Interviewer: Our target is a DUF6388 family protein from Delftia, possibly just one domain of it: MTKTLLSKEQCDLGYQRFLEHDQQARARVDSMTEQTAVALGMSLDEVRRIETYRAFSDRASTLGVDQFEYLLEFAVPDAEERRKIQQAQKDATSEALGL

The starting binder is an antibody Fv: VH: EVQLQESGPSLVKPSQTLSLTCSVTGDSISFLFDSWIRKFPGNKLEYMGYIFGSGRTYYHPSLKSRISITRDTSKNQYYLQLNSVTTEDTATYYCASGDGEVWGAGTTVTVSS VL: DIVLTQSPATLSVTPGDSVSLSCRASQSVDDYLHWYQQKSHESPRLLIKYASTLESGIPSRFSGSGSGTDFTLSINSVETEDFGMYFCQQDYKQLVTFGGGTKLEIK

Here is the predicted structure of the unmutated complex.
Amino acid sequence: MTKTLLSKEQCDLGYQRFLEHDQQARARVDSMTEQTAVALGMSLDEVRRIETYRAFSDRASTLGVDQFEYLLEFAVPDAEERRKIQQAQKDATSEALGL
Amino acid sequence: EVQLQESGPSLVKPSQTLSLTCSVTGDSISFLFDSWIRKFPGNKLEYMGYIFGSGRTYYHPSLKSRISITRDTSKNQYYLQLNSVTTEDTATYYCASGDGEVWGAGTTVTVSS
Amino acid sequence: DIVLTQSPATLSVTPGDSVSLSCRASQSVDDYLHWYQQKSHESPRLLIKYASTLESGIPSRFSGSGSGTDFTLSINSVETEDFGMYFCQQDYKQLVTFGGGTKLEIK
């Protein structure tokens, strides 16, 4: 159960909204430059995407919150839809474990 | 534009439960952190806890055994319950949202016999 | 717990003076440090977020600086409406904390 039930588009939007919300995280990502990307043999977009994932993971860890639940707050603004997705994730986990 | 308003009793007796309501009106900025904060006599602020949009809560460790924060999204309200109050719980209670961008006006609660 | 220590506890000034208020954290909070103003009989008002970002609608005479453990709120040319309490607050970790406050009062 390593894959979330969020679509790629929902995840991408969630990370974008996280960066709009957390100015420290946005500054960290923006500090990635073309020189950094060239040194790593990557595009600037790839470097910034990886740094976004790192910034998000680090923030969830310092807040002591589950990464999926934290991403869900940004990816799905509607509280009722969030609850449905959380329940579906729980059900999928229970099914996999034979519970 | 989002507005927050606290409501509940202004006087509570020791050992009783303090129950407060925060009513949210207008456009929502965020349900990421819906929180309760109190200000003691002497101008000290205490962040009591918060509730995420998912319903997960965090409470100040000193309050963990007697605090509950809950939400009713259909009413755009969230709630504070503080059990077994003492005179040391006398404070002005605020609800806040949007990472501290929006605060209620505050409600003063006195715990006294 | 991350302890925020504000100094001075009280600062007495004449309108027109420029002042600096200190907030020191017991451990690094990166830039997750915010400043609030609270006047008598009002709720707290967010002034500065993320150490140095001025909140919309706040006069430009307010500014913030610092990162990590040492933070400063500066008021250039204090006006009569600026008197009141000032609090720093961190939300770096799950346990959100406030500083003890600085009272800005008329001399």

How does it sit?

Designer: All structures and outcomes here are computed predictions, unchecked by experiment. Binder residues carry HC or LC for heavy or light chain, the rest are the target's, and numbering is sequential along each chain. The HC loops lie against His21, Val65, Glu69, Glu73, Phe74 and Arg82. The LC loops cover His21 through Gln24 and reach Arg59 and Leu63.

Interviewer: Does LC aspartate 31 to methionine, in CDR-L1, tighten binding?

Designer: Yes, predicted binding is tighter. The aspartate rests against Gln24. Methionine also reaches Gln23 and adds a backbone hydrogen bond to Gln24, so a longer, uncharged side chain seems to suit these glutamines. This mutant becomes the baseline.

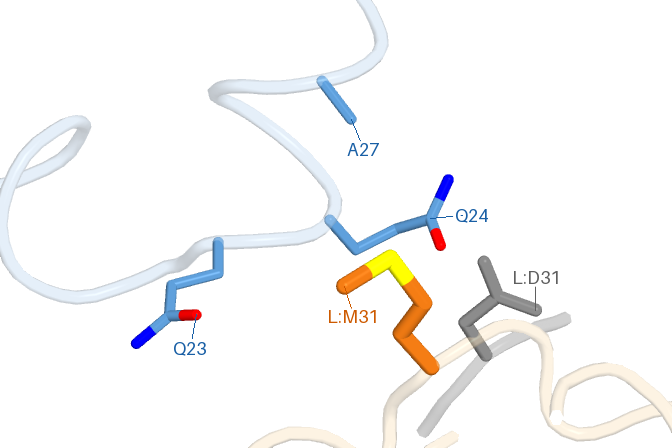
LC aspartate 31 to methionine beside Gln23, Gln24 and Ala27, with the old side chain gray, the new orange and the target blue. Each close-up shows one of several predicted models, with close polar atoms joined by dashes; some don't hold up in repeat predictions, and the text doesn't count them.

Interviewer: Would HC leucine 32 to phenylalanine, in CDR-H1, with LC tyrosine 32 to asparagine, in CDR-L1, strengthen the grip?

Designer: No, the modelled grip is far weaker. The leucine nestles among His21, Tyr70, Glu73 and Phe74, while the tyrosine hydrogen-bonds to Asp22 and lies against Gln24 and Arg59. The mutant has no reliable pose, and either edit could be responsible.

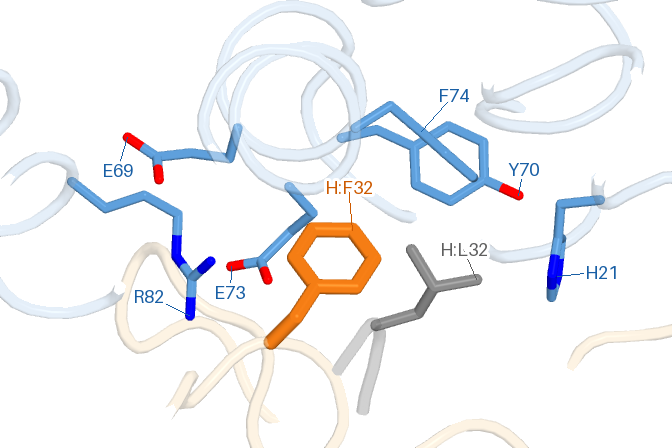
HC leucine 32 to phenylalanine, overlaid on the baseline pose near His21, Tyr70, Glu73 and Phe74.

Interviewer: Is LC tyrosine 32 to arginine tolerated?

Designer: Yes, with predicted affinity unchanged. Arginine swaps the hydrogen bond to Asp22 for a salt bridge and still contacts Gln24 and Arg59. Repulsion from Arg59 may cancel any gain. The tyrosine stays.

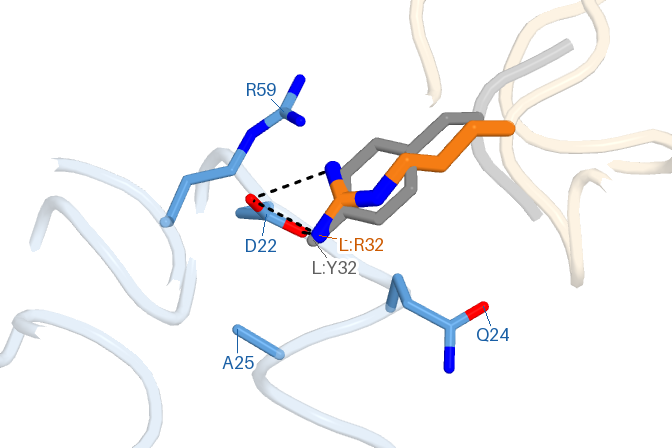
LC tyrosine 32 to arginine among Asp22, Gln24 and Arg59.

Interviewer: Would LC aspartate 30 to glycine, in CDR-L1, with LC aspartate 91 to asparagine, in CDR-L3, destabilise the complex?

Designer: No, it is predicted to be stabilised. Glycine gives up most of the contact with Gln24. Asparagine loses a salt bridge to Arg59 but keeps the backbone hydrogen bond, while HC Arg56 gains a salt bridge to Glu69. Shedding negative charge may suit this acidic target, though neither edit can take sole credit. Both join the baseline.

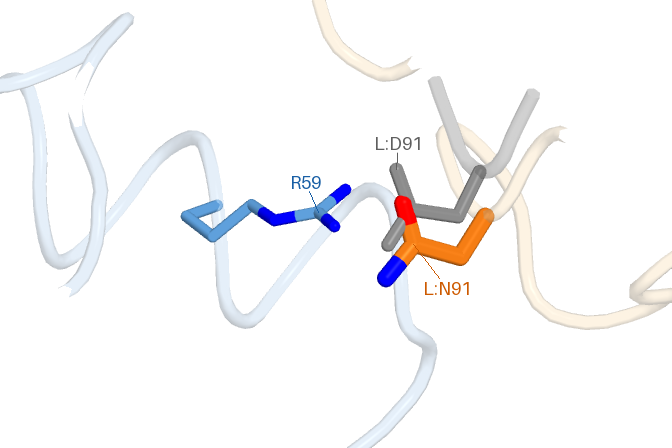
LC aspartate 91 to asparagine beside Arg59.

Interviewer: Tell me plainly: does HC phenylalanine 52 to valine, in CDR-H2, with LC tyrosine 32 to valine, help or harm?

Designer: It harms predicted binding badly. The phenylalanine lies across Glu69, Tyr70 and Glu73, and the tyrosine spans Asp22, Gln24 and Arg59. Valines are probably too short to replace these rings, but without a trustworthy pose or separate mutants, I can't divide the blame.

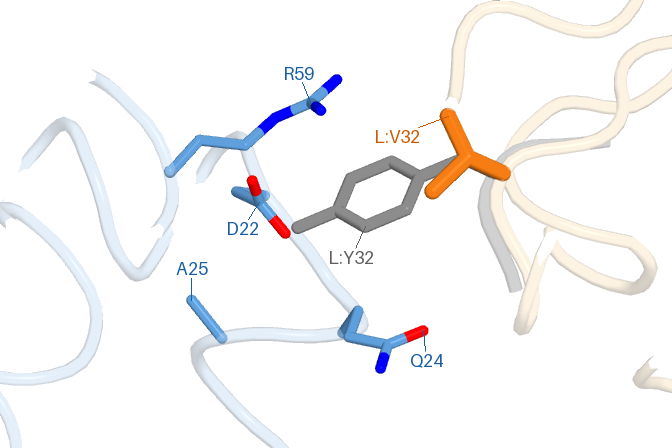
LC tyrosine 32 to valine, overlaid on the baseline pose near Asp22, Gln24 and Arg59.

Interviewer: Does LC tyrosine 32 to lysine bind more tightly?

Designer: No, computed binding is far weaker, with no dependable pose. Since arginine is tolerated, positive charge alone seems insufficient. Tyrosine and arginine both offer a flat, hydrogen-bonding group between Asp22 and Arg59, which lysine lacks.

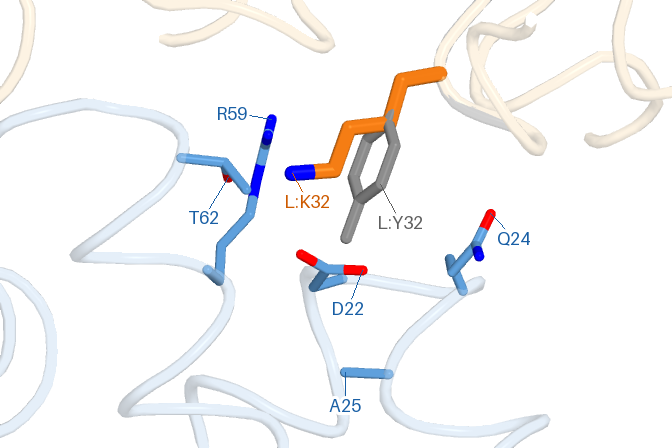
LC tyrosine 32 to lysine, overlaid on the baseline pose near Asp22, Gln24 and Arg59.

Interviewer: Would HC serine 54 to alanine, in CDR-H2, strengthen the grip?

Designer: Yes, the predicted grip strengthens. In the baseline, serine hydrogen-bonds to Glu69. Alanine does so through its backbone, and HC Phe33 and HC Phe52 gain contact with Val65. Dropping the hydroxyl may let the loops settle onto that hydrophobic spot. This is the new baseline.

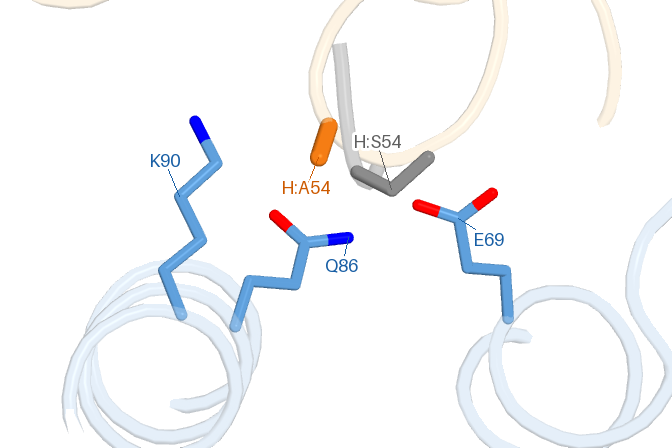
HC serine 54 to alanine near Glu69, Gln86 and Lys90.

Interviewer: Is HC serine 28 to tryptophan, in CDR-H1, tolerated?

Designer: Yes, modelled affinity is about the same. Serine only grazes Pro77, Asp78 and Ala79, and tryptophan finds no lasting contact, so its bulk apparently goes unused. It isn't kept.

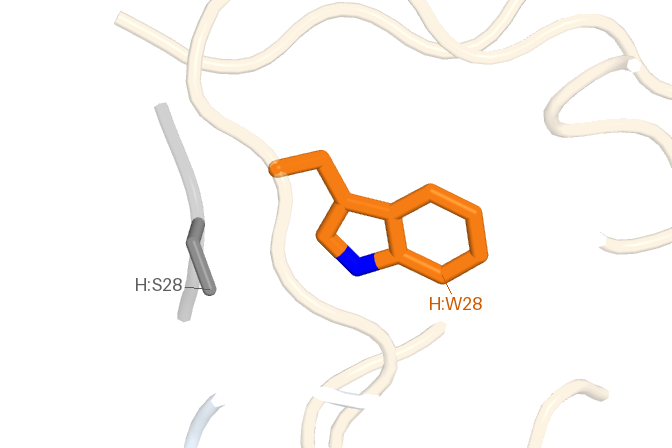
HC serine 28 to tryptophan, with the old binder overlaid on the new pose and no target residue close enough to draw.

Interviewer: Would LC valine 29 to glutamate, in CDR-L1, destabilise the complex?

Designer: Yes, the prediction is a less stable complex. Valine just brushes Gln24 and glutamate makes no consistent contact, so contacts explain little. Perhaps valine supports the loop from within, where a charge fits poorly.

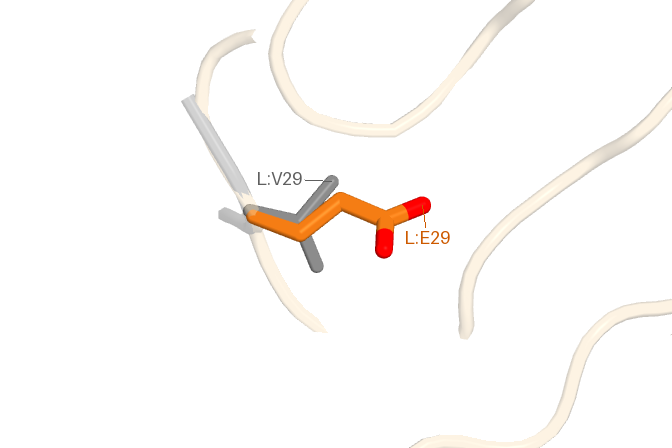
LC valine 29 to glutamate, with no target residue close enough to draw.

Interviewer: Does HC serine 30 to glutamate, in CDR-H1, help or harm?

Designer: Neither, really, in the prediction. Serine skims Pro77 and Arg82. Glutamate contacts Ala79, makes a backbone hydrogen bond to Arg82 and forms a salt bridge with Arg83, while LC Tyr50 loses its packing against His21. Exposed salt bridges often gain little over water, which may apply here. The baseline stands.

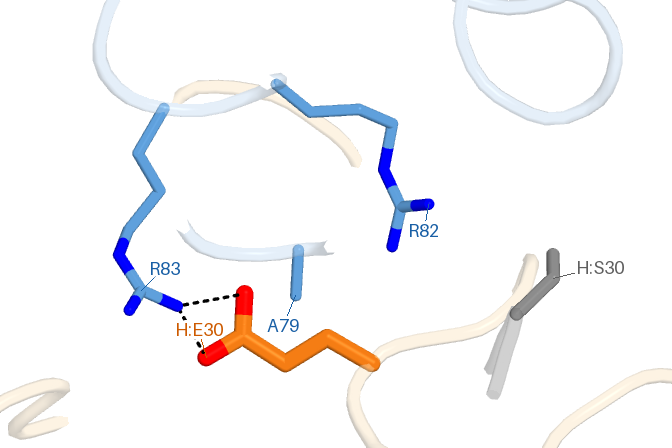
HC serine 30 to glutamate near Ala79, Arg82 and Arg83, with the old binder overlaid on the new pose.

Interviewer: Does LC tyrosine 50 to glycine, in CDR-L2, tighten binding?

Designer: No, predicted binding is essentially unchanged. The tyrosine covers His21 through Gln23 and hydrogen-bonds to the His21 backbone. Glycine hardly reaches Gln23, and LC Thr53 loses its hydrogen bond there. The contacts don't explain why this costs so little. The tyrosine remains.

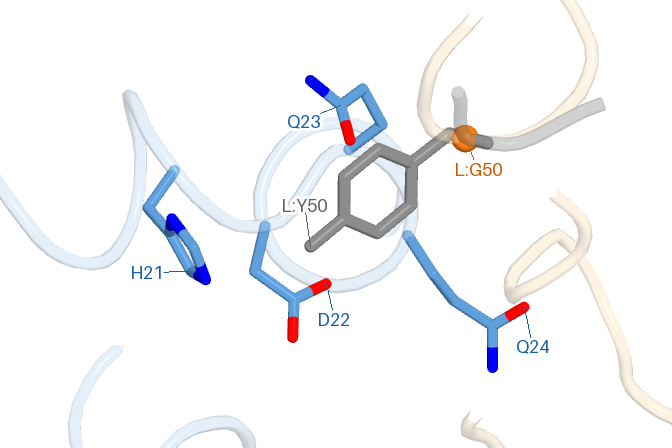
LC tyrosine 50 to glycine beside His21, Asp22 and Gln23.

Interviewer: Would HC glycine 53 to alanine, in CDR-H2, with LC tyrosine 50 to glycine, strengthen the grip?

Designer: No, the expected grip is far weaker. Where HC Gly53 sits loosely, alanine presses against Glu73 and gains a backbone hydrogen bond. But HC Ala54 loses its bond to Glu69, and HC Phe33 leaves Val65. The LC edit alone is neutral, which implicates the alanine or the combination. The added methyl may displace the loop.

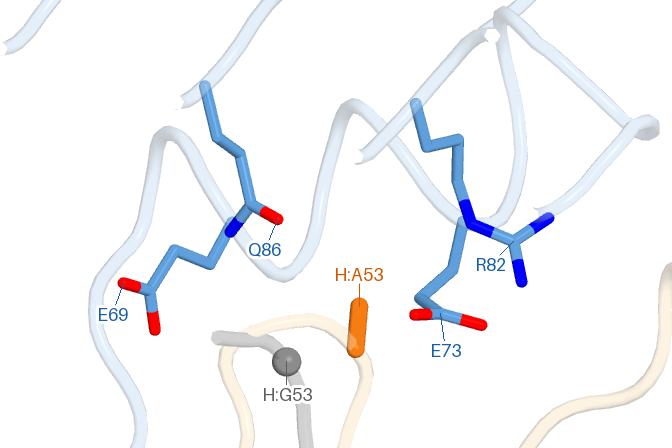
HC glycine 53 to alanine near Glu69, Glu73, Arg82 and Gln86.

Interviewer: Is LC glycine 30 to tryptophan tolerated?

Designer: Yes, with no real change in computed affinity. Tryptophan leans on Gln24, which glycine scarcely reaches, but covering this polar edge seems to earn little. Glycine stays.

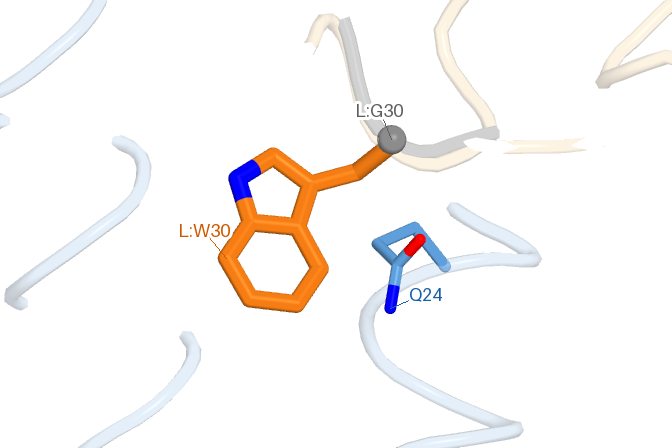
LC glycine 30 to tryptophan beside Gln24.

Interviewer: Would HC phenylalanine 33 to valine, in CDR-H1, destabilise the complex?

Designer: Yes, it is predicted to be much less stable. The ring contacts Val65, and valine falls short. HC Leu32 also loses His21 and HC Ala54 loses its bond to Glu69, suggesting that the ring helps seat both loops.

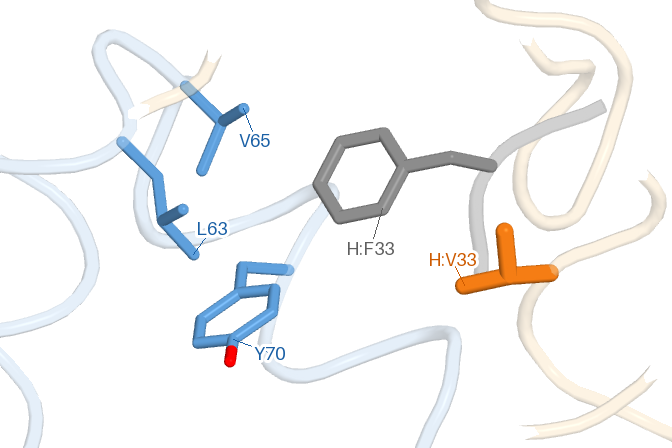
HC phenylalanine 33 to valine near Leu63, Val65 and Tyr70.

Interviewer: Does HC isoleucine 29 to phenylalanine with HC phenylalanine 31 to leucine, both in CDR-H1, help or harm?

Designer: Neither, by prediction. The original residues only graze Arg82 and Glu73, respectively. The new phenylalanine meets Pro77, while the leucine has no stable contact. Both look peripheral, and neither is kept.

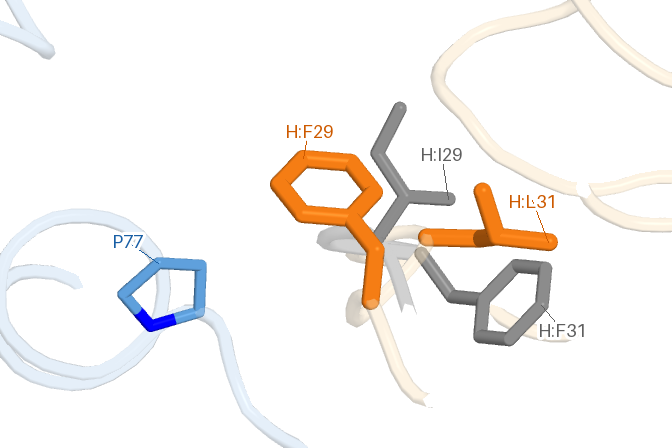
HC isoleucine 29 to phenylalanine and HC phenylalanine 31 to leucine, with Pro77.

Interviewer: Does HC serine 30 to threonine bind more tightly?

Designer: No, modelled binding stays level. Faint contact with Pro77 and Arg82 gives way to faint contact with Glu73. As with glutamate, the position seems undemanding, and serine stays.

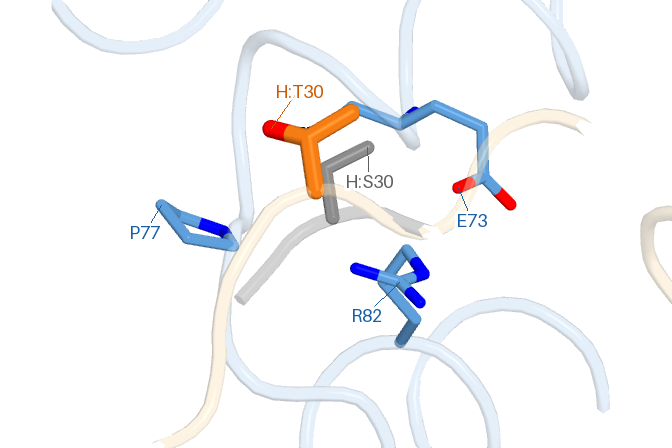
HC serine 30 to threonine near Glu73, Pro77 and Arg82.

Interviewer: Would HC alanine 54 to aspartate with HC arginine 56 to aspartate, both in CDR-H2, strengthen the grip?

Designer: No, the predicted grip weakens sharply, and no convincing pose emerges. Both original residues hold Glu69, by a backbone hydrogen bond and a salt bridge, respectively. Aspartates probably repel it, though their separate effects are unknown.

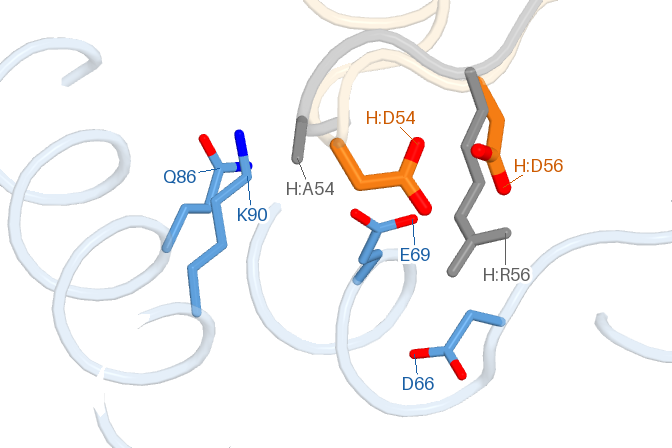
HC alanine 54 to aspartate and HC arginine 56 to aspartate, overlaid on the baseline pose near Asp66, Glu69 and Lys90.

Interviewer: Which design comes out best overall?

Designer: The baseline carrying LC aspartate 31 to methionine, LC aspartate 30 to glycine, LC aspartate 91 to asparagine and HC serine 54 to alanine. It has a confidently modelled interface and is predicted to bind far better than the start: VH: EVQLQESGPSLVKPSQTLSLTCSVTGDSISFLFDSWIRKFPGNKLEYMGYIFGAGRTYYHPSLKSRISITRDTSKNQYYLQLNSVTTEDTATYYCASGDGEVWGAGTTVTVSS VL: DIVLTQSPATLSVTPGDSVSLSCRASQSVGMYLHWYQQKSHESPRLLIKYASTLESGIPSRFSGSGSGTDFTLSINSVETEDFGMYFCQQNYKQLVTFGGGTKLEIK

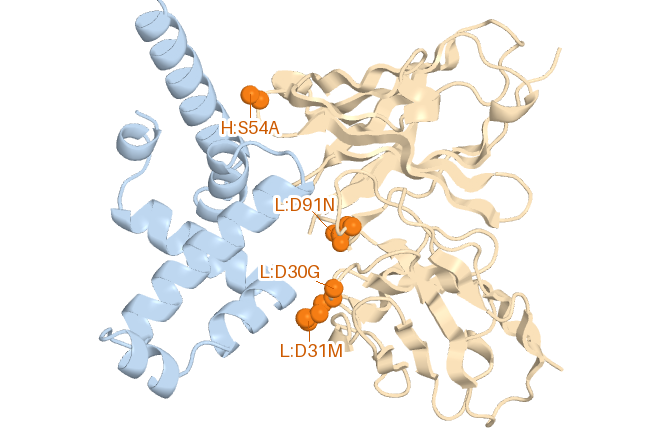
The final complex, with the target pale blue, the binder pale orange and the changed side chains as orange spheres.

Interviewer: What does this target want from a binder?

Designer: On the HC, the predictions favor an aromatic ring at 33 against Val65, glycine at 53, and alanine at 54 with arginine at 56 facing Glu69. They also favor keeping HC Leu32 and HC Phe52 against the helix bearing Glu73, though neither is changed alone. On the LC, they favor methionine at 31 beside Gln23 and Gln24, a flat hydrogen-bonding side chain at 32 between Asp22 and Arg59, and, as a pair, uncharged residues at 30 and 91.

They disfavor acids facing Glu69 or at LC 29, lysine at LC 32, and shrinking HC Phe33. Extra bulk or charge at the rim brings no predicted gain.